The target was a response regulator from Pedobacter.

Target sequence, possibly one domain of the protein: MRKVLIIEDDIDILNVMTTILKDSYHVLPISSPRQWKNDVEEFQPDIAIIDVHLGDEDGINICRELKSNSKTSHIKLVVTSALVIQPERLKEYCDAYLEKPFEIDNFTEIIEDVQLK

Starting antibody Fv, numbered sequentially along each chain: VH: EVQLQESGPSLVKPSQTLSLTCSVTGDSITRGLSSWIRKFPGNKLEYMGYINRRGSTYYHPSLKSRISITRDTSKNQYYLQLNSVTTEDTATYYCARNLLMYWGQGTSVTVSS VL: DIVLTQSPATLSVTPGDSVSLSCRASQSVEIFLHWYQQKSHESPRLLIKYAKILNSGIPSRFSGSGSGTDFTLSINSVETEDFGMYFCQQVYRRPRTFGGGTKLEIK

Co-folded model of the target and the binder:
Amino acid sequence: MRKVLIIEDDIDILNVMTTILKDSYHVLPISSPRQWKNDVEEFQPDIAIIDVHLGDEDGINICRELKSNSKTSHIKLVVTSALVIQPERLKEYCDAYLEKPFEIDNFTEIIEDVQLK
Amino acid sequence: EVQLQESGPSLVKPSQTLSLTCSVTGDSITRGLSSWIRKFPGNKLEYMGYINRRGSTYYHPSLKSRISITRDTSKNQYYLQLNSVTTEDTATYYCARNLLMYWGQGTSVTVSS
Amino acid sequence: DIVLTQSPATLSVTPGDSVSLSCRASQSVEIFLHWYQQKSHESPRLLIKYAKILNSGIPSRFSGSGSGTDFTLSINSVETEDFGMYFCQQVYRRPRTFGGGTKLEIK
Repeated sequence: MRKVLIIEDDIDILNVMTTILKDSYHVLPISSPRQWKNDVEEFQPDIAIIDVHLGDEDGINICRELKSNSKTSHIKLVVTSALVIQPERLKEYCDAYLEKPFEIDNFTEIIEDVQLK
Repeated sequence: EVQLQESGPSLVKPSQTLSLTCSVTGDSITRGLSSWIRKFPGNKLEYMGYINRRGSTYYHPSLKSRISITRDTSKNQYYLQLNSVTTEDTATYYCARNLLMYWGQGTSVTVSS
Repeated sequence: DIVLTQSPATLSVTPGDSVSLSCRASQSVEIFLHWYQQKSHESPRLLIKYAKILNSGIPSRFSGSGSGTDFTLSINSVETEDFGMYFCQQVYRRPRTFGGGTKLEIK
């Protein structure tokens, strides 16, 4: 199974995403980004789903670091946000965008599509 | 602010085709699922189907032979077509989007001869 | 099709009462159940998503609980604007289905 890392500080939303994906993917849910570099290194995800707002941390910065490092630039990045984000600017830092609240079918479709790129 | 509005006829004769339009402002219909729901007399809700961000459709099995959901992304509109209607299709029709968070006001359609 | 059975069909209460509305699924829907409110002459309004997550802008007196086949919508201290119809919806399996509704009315 492909490996999906989820970084989401809202425990309820994190649980929803995990529950949707757990039957099709090996999922690592993380509620705190504090050790995200170690988590990525140990887990070796194929896909990372990263919330833009992670308390004091900016999820876009995590995406930027992952794309700029040759050891992690292959990871497909899906950014999530409850706020309207200018999606054209996100294309430089992520491979897909998921607006909250999300539909199950739209969520799974985006994860499937990002793997094909 | 996202707004949805249904438009179309309020009266349709049996065996004809019901055609409805959902006009969407404040968000692009290409970002997620665009759905049609109907509410029958007696408060029963039925999820009729959707068109997704790829333009692919899903239809309730009981309607699959008669229903078509399409869209025009340049107008930011999506459409319901229901063929061969009977009096049992009398209902209030809603368009809804984004986990059914945004609903149109609904349009009452009566199928009567 | 997954059948959702809501009970009671009608619940008559006085403002200030606390109430619970039941939704039971004919088979497990895990956490994939949503709650909607529909007041007279209005469109439905999303209250609770994924069994227990309160939608943005919904008062905290509303809460959801349950998983699998048994789900509850609770209203702590009913206010006059809360009267109307309440529907559950499952999105676990196709076709997506709604419950028959519970009417919350003033006693």

All structures and effects on binding described here came from computational prediction, not from laboratory measurement.

The first variant combined heavy-chain N98F/M101F with light-chain Y50M. Heavy-chain M101 lay against target P101, which N98 only grazed, while light-chain Y50 contacted target V16, F102 and I104 and hydrogen-bonded to the F102 backbone. Predicted affinity was far lower, and no reliable binding arrangement emerged. Methionine cannot replace the tyrosine hydroxyl, though the two bulky phenylalanines may also have interfered.

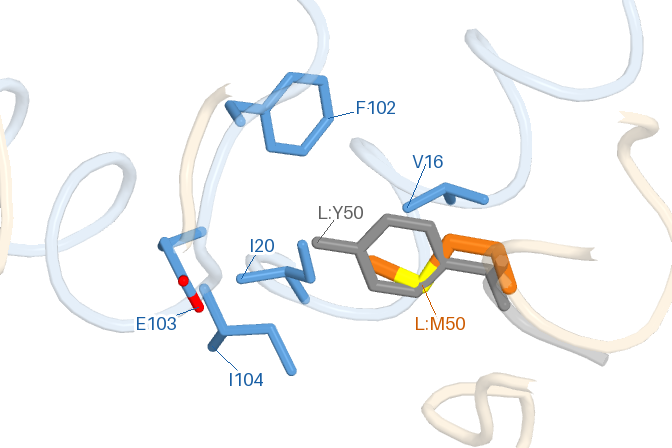
Light-chain Y50M, overlaid on the parent pose near target V16, F102 and I104, with the old side chain gray, the new one orange and target residues blue. These views use one predicted model apiece and draw its polar contacts as dashes; some don't hold up in repeat predictions, and the text doesn't count them.

Heavy-chain L33Y/L99D replaced two leucines that rested on target E103; L99 also touched P101 and bonded to E103 through its backbone. This variant came out far behind in the prediction. Y33 reached target D105 and N106, but D99 lost both the P101 contact and the backbone bond. An aspartate beside a glutamate was plausibly repelled.

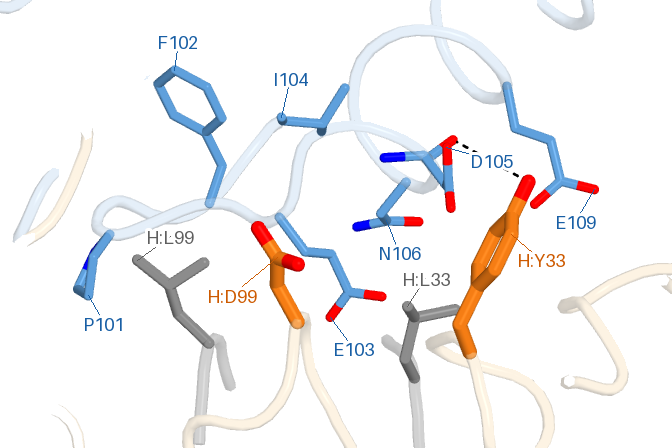
Heavy-chain L33Y/L99D near target P101, E103, D105 and N106.

Next, heavy-chain M101R altered a contact with target P101, and light-chain R94K altered a salt bridge to target D105. The pair was predicted to strengthen binding and became the parent sequence. Both interactions survived, and light-chain E30 gained a salt bridge to target K22. Added positive charge may have suited this acidic surface, but neither mutation was tested alone.

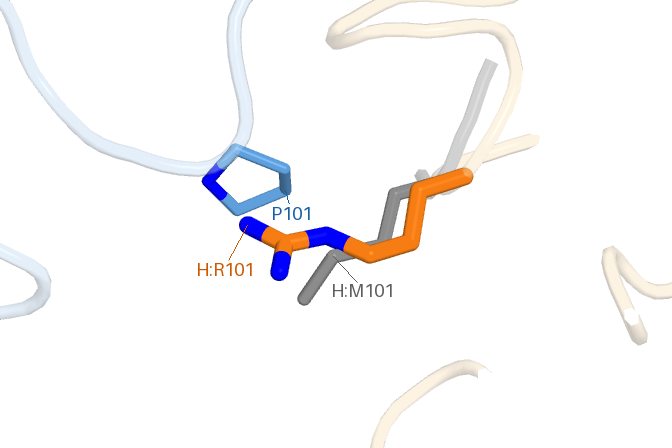
Heavy-chain M101R beside target P101.

Heavy-chain R31S was then joined by light-chain N55D/V91A. R31 only brushed the target around V84 and P87, N55 had no steady partner, and V91 sat against target I104. Predicted affinity was higher, and all three were carried forward. S31 and heavy-chain N98 now hydrogen-bonded to target E99, and N98 settled against P101, although A91 withdrew from I104 and the K22 bridge disappeared. The small serine may have let the heavy-chain loops sit closer, but its share of the gain was not isolated.

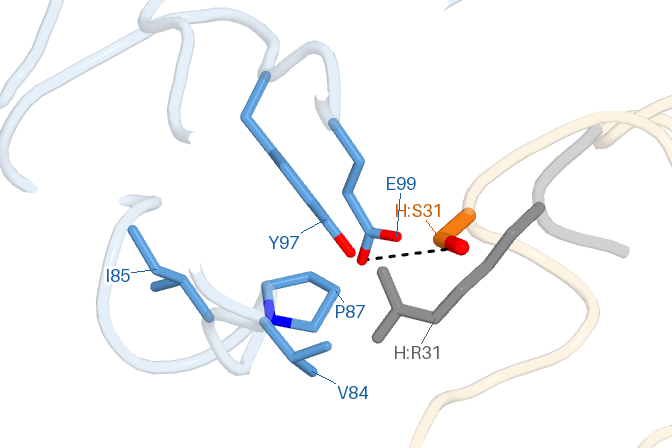
Heavy-chain R31S near target V84, P87 and E99.

Heavy-chain R53Y replaced an arginine that leaned on target I110 and formed a salt bridge with D113. Predicted affinity was about the same, so the parent sequence stayed. The tyrosine covered E109 and I110 and hydrogen-bonded to D113, suggesting that a large hydrogen-bond donor could serve here without a charge.

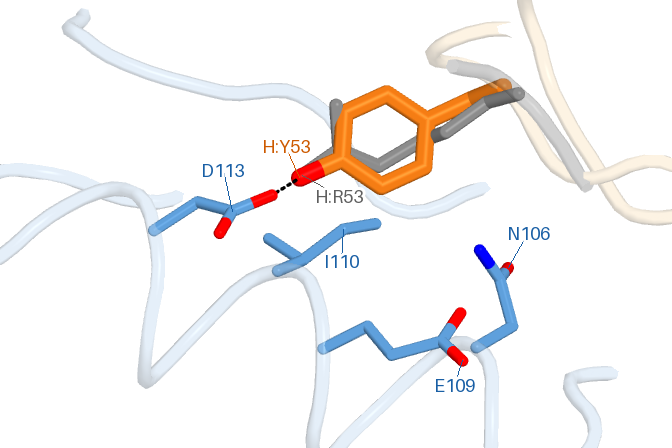
Heavy-chain R53Y near target E109, I110 and D113.

Light-chain F32Y added a hydroxyl to a ring nestled against target T19, I20 and I104. The variant finished level in the prediction and was set aside. Y32 kept I20 and I104 but lost T19, and its hydroxyl apparently had little to offer this mostly nonpolar patch.

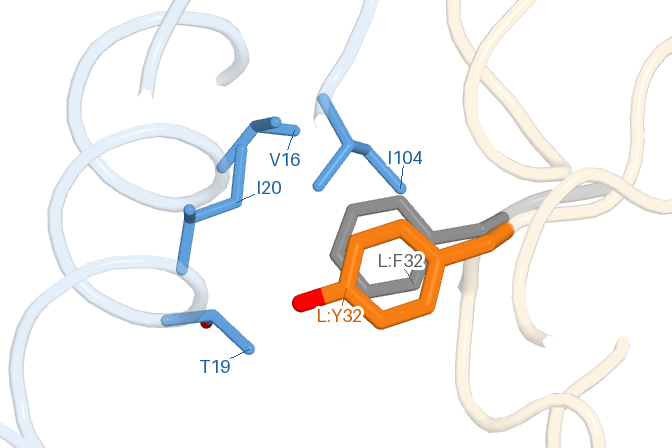
Light-chain F32Y among target V16, T19, I20 and I104.

In heavy-chain S31R/L33P, the serine had bonded to target E99 and the leucine had touched E103 and N106. Predicted binding was essentially unchanged, and the pair was not kept. Proline preserved the leucine's contacts, while R31 lay along target Y97 and E99 and hydrogen-bonded to I85 and N106. These bonds may have offset the one lost.

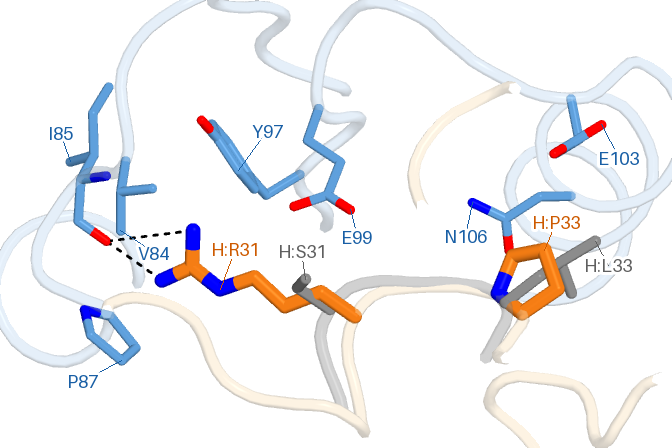
Heavy-chain S31R/L33P near target I85, Y97, E99, E103 and N106.

Heavy-chain R53H with light-chain Y50L changed the arginine at target I110 and D113 and the tyrosine at V16 and F102. The combination was predicted to weaken binding greatly, and the antibody could not be placed with confidence. Leucine cannot donate a side-chain hydrogen bond to F102, and histidine may have been too short to reach D113.

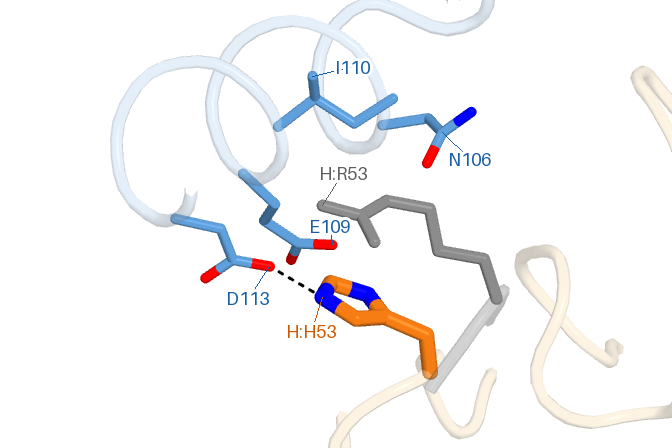
Heavy-chain R53H near target I110 and D113.

The same two positions changed in heavy-chain R53M with light-chain Y50E/A91W, along with an alanine that hardly reached target I104. This variant fell far behind in the prediction, with no dependable pose. Each mutation was a possible cause: methionine removed the salt bridge, glutamate put charge against nonpolar residues, and tryptophan added considerable bulk.

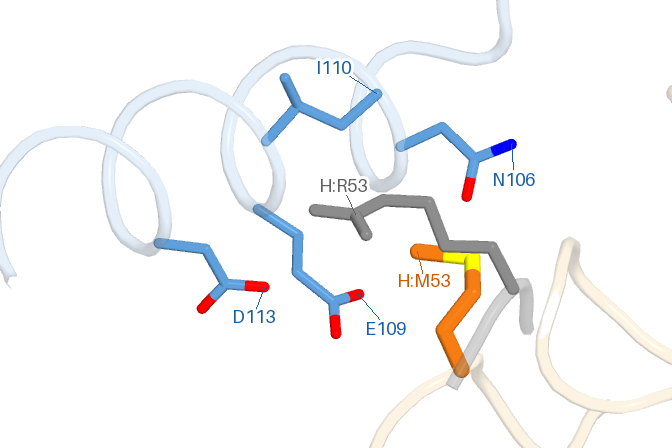
Heavy-chain R53M near target I110 and D113.

Another variant paired heavy-chain R53K/L100D with light-chain E30Q. Besides R53 at target I110 and D113, it involved marginal contacts, L100 with target E103 and E30 with T19. Predicted affinity dropped sharply, and the binding mode was unresolved. Since lysine kept the positive charge, an aspartate near E103 was a reasonable suspect, echoing heavy-chain L99D, though an unproven one.

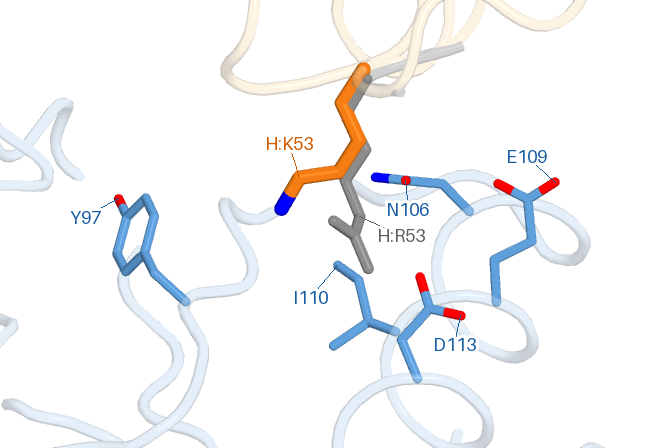
Heavy-chain R53K near target E109, I110 and D113.

Heavy-chain R101Q was combined with light-chain Y50I/K94Y. R101 rested on target P101, Y50 held V16 and F102, and K94 by now touched D105 only lightly. The variant came out far behind in the prediction, without a trustworthy pose. It gave up the tyrosine's bond to F102 and two positive charges facing an acidic target, and either loss could have mattered.

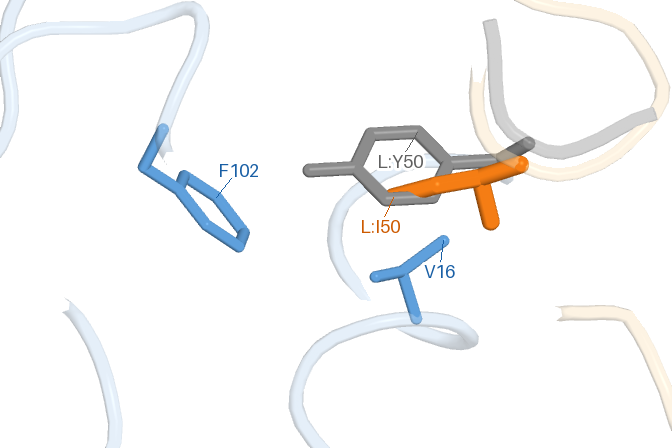
Light-chain Y50I near target V16 and F102.

Heavy-chain G32T with light-chain Y50A enlarged a residue that skimmed target N106 and trimmed away the ring at V16 and F102. Predicted affinity was much lower. The antibody shifted, leaving A50 on target P101 and breaking the bond between heavy-chain S31 and target E99, while T32 still only skimmed N106. The tyrosine probably helped hold the antibody in register, although it was never replaced alone.

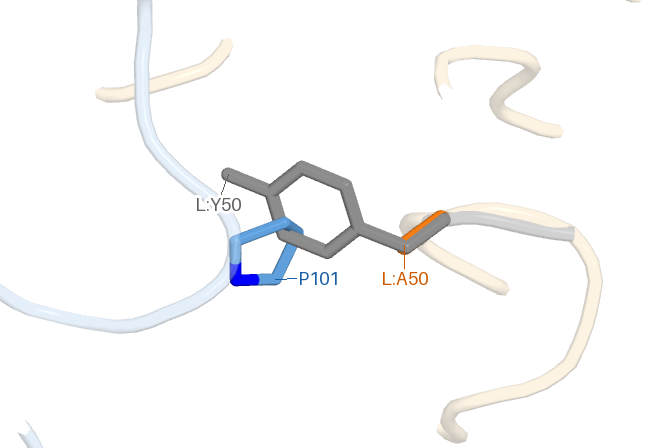
Light-chain Y50A near target P101, with the parent antibody overlaid on the new pose.

Heavy-chain S31R/R101Q changed the serine bonded to target E99 and the arginine on P101. The pair was predicted to weaken binding. R31 turned toward target I85, P87 and Y97, and Q101 stayed on P101, but heavy-chain N98 lost its contact there. Because S31R had been tolerated alongside L33P, the lost charge at heavy-chain 101 may have contributed.

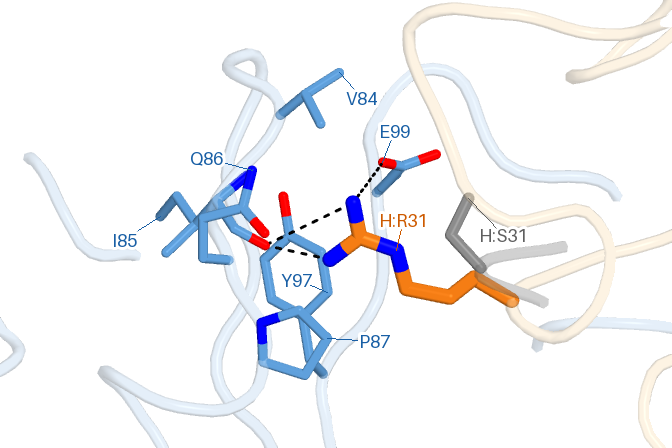
Heavy-chain S31R near target I85, P87, Y97 and E99.

Light-chain R96K exchanged an arginine that formed salt bridges with target E103 and D105. It came out ahead in the prediction and became the parent sequence. K96 bridged only to D105, but light-chain K94 regained its own bridge to that residue, and heavy-chain R54 drew closer against target D113. The slimmer lysine may have made room for both light-chain charges around D105.

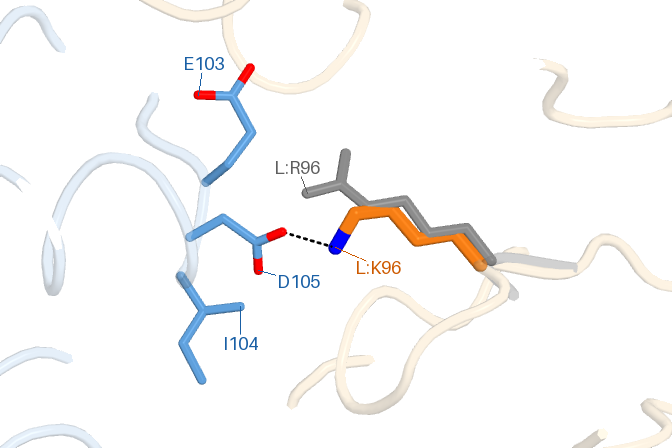
Light-chain R96K near target E103 and D105.

Heavy-chain R54H then altered that arginine, which lay against target D113 and formed a salt bridge with it. Predicted affinity held steady, and the mutation was not adopted. Histidine hydrogen-bonded to D113 instead, so a polar partner seemed sufficient.

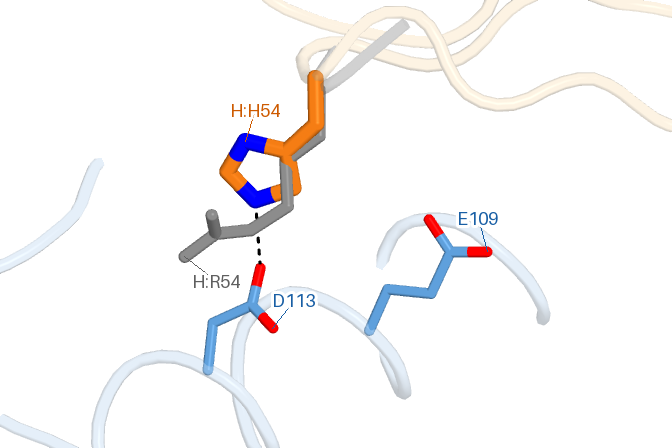
Heavy-chain R54H near target E109 and D113.

Heavy-chain Y50F removed a hydroxyl that bonded to target D105. The variant tied with the parent sequence in the prediction and was left aside. The ring still touched D105, and heavy-chain R54 gained a salt bridge to target E109. The hydroxyl appeared dispensable, perhaps because the light-chain lysines already engaged D105.

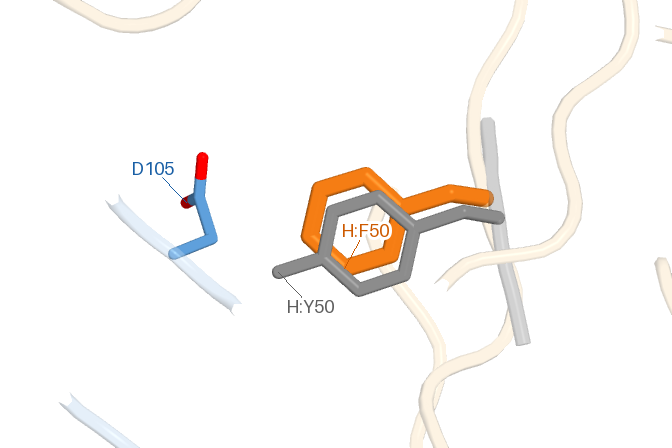
Heavy-chain Y50F beside target D105.

In heavy-chain R53Y/N98I, the arginine had touched target I110 and bridged to E109 and D113, while the asparagine had bonded to E99 and E103 and contacted P101. Predicted affinity was far lower. Y53 retained I110 and hydrogen-bonded to D113; I98 kept P101 and the backbone bond to E103 but lost E99. As R53Y alone had been neutral in an earlier parent sequence, the likelier cause was a nonpolar side chain at position 98 leaving E99 without one of its bonding partners.

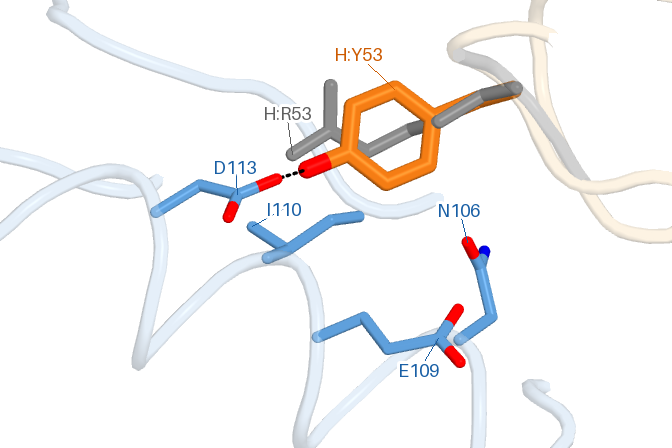
Heavy-chain R53Y near target E109, I110 and D113.

The best design carried heavy-chain R31S/M101R and light-chain N55D/V91A/R94K/R96K. It had a confidently modelled interface and far higher predicted affinity than the starting antibody.

Final sequence: VH: EVQLQESGPSLVKPSQTLSLTCSVTGDSITSGLSSWIRKFPGNKLEYMGYINRRGSTYYHPSLKSRISITRDTSKNQYYLQLNSVTTEDTATYYCARNLLRYWGQGTSVTVSS VL: DIVLTQSPATLSVTPGDSVSLSCRASQSVEIFLHWYQQKSHESPRLLIKYAKILDSGIPSRFSGSGSGTDFTLSINSVETEDFGMYFCQQAYRKPKTFGGGTKLEIK

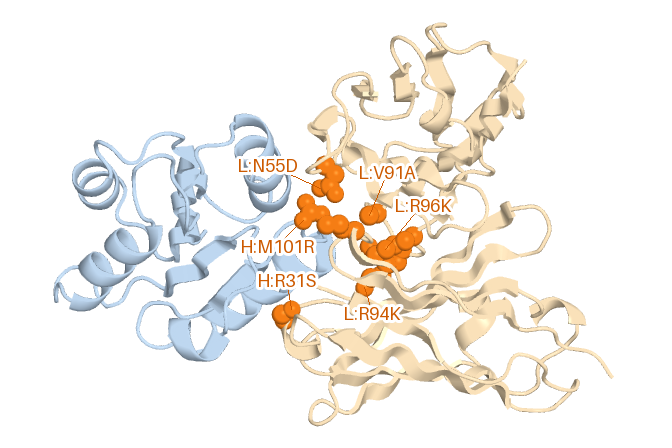
The final complex, with the target pale blue, the antibody pale orange and side chains that differ from the start as orange spheres.

Overall, the predictions favored nonpolar cover for the target's hydrophobic patch and polar or positive partners for the acidic residues beside it. Light-chain I31, F32 and Y50 covered target V16, T19, I20 and I104, with tyrosine tolerated at 32. Light-chain Y50 also bonded to the F102 backbone, and every variant replacing it fell far behind, always in company with other mutations. Around target P101 and E103, the favored heavy-chain residues were N98, L99 and R101, with N98 and the small S31 hydrogen-bonding to E99.

Target D105 was best served in the predictions by lysines at light-chain 94 and 96, with either tyrosine or phenylalanine at heavy-chain 50. Target E109, I110 and D113 accepted arginine or tyrosine at heavy-chain 53 and arginine or histidine at 54, and light-chain K52 paired with target D12. The changes to avoid, inferred from combined mutations, were replacing light-chain Y50, putting a bulky nonpolar residue at heavy-chain 98, and placing aspartate at heavy-chain 99 or 100, close to target E103.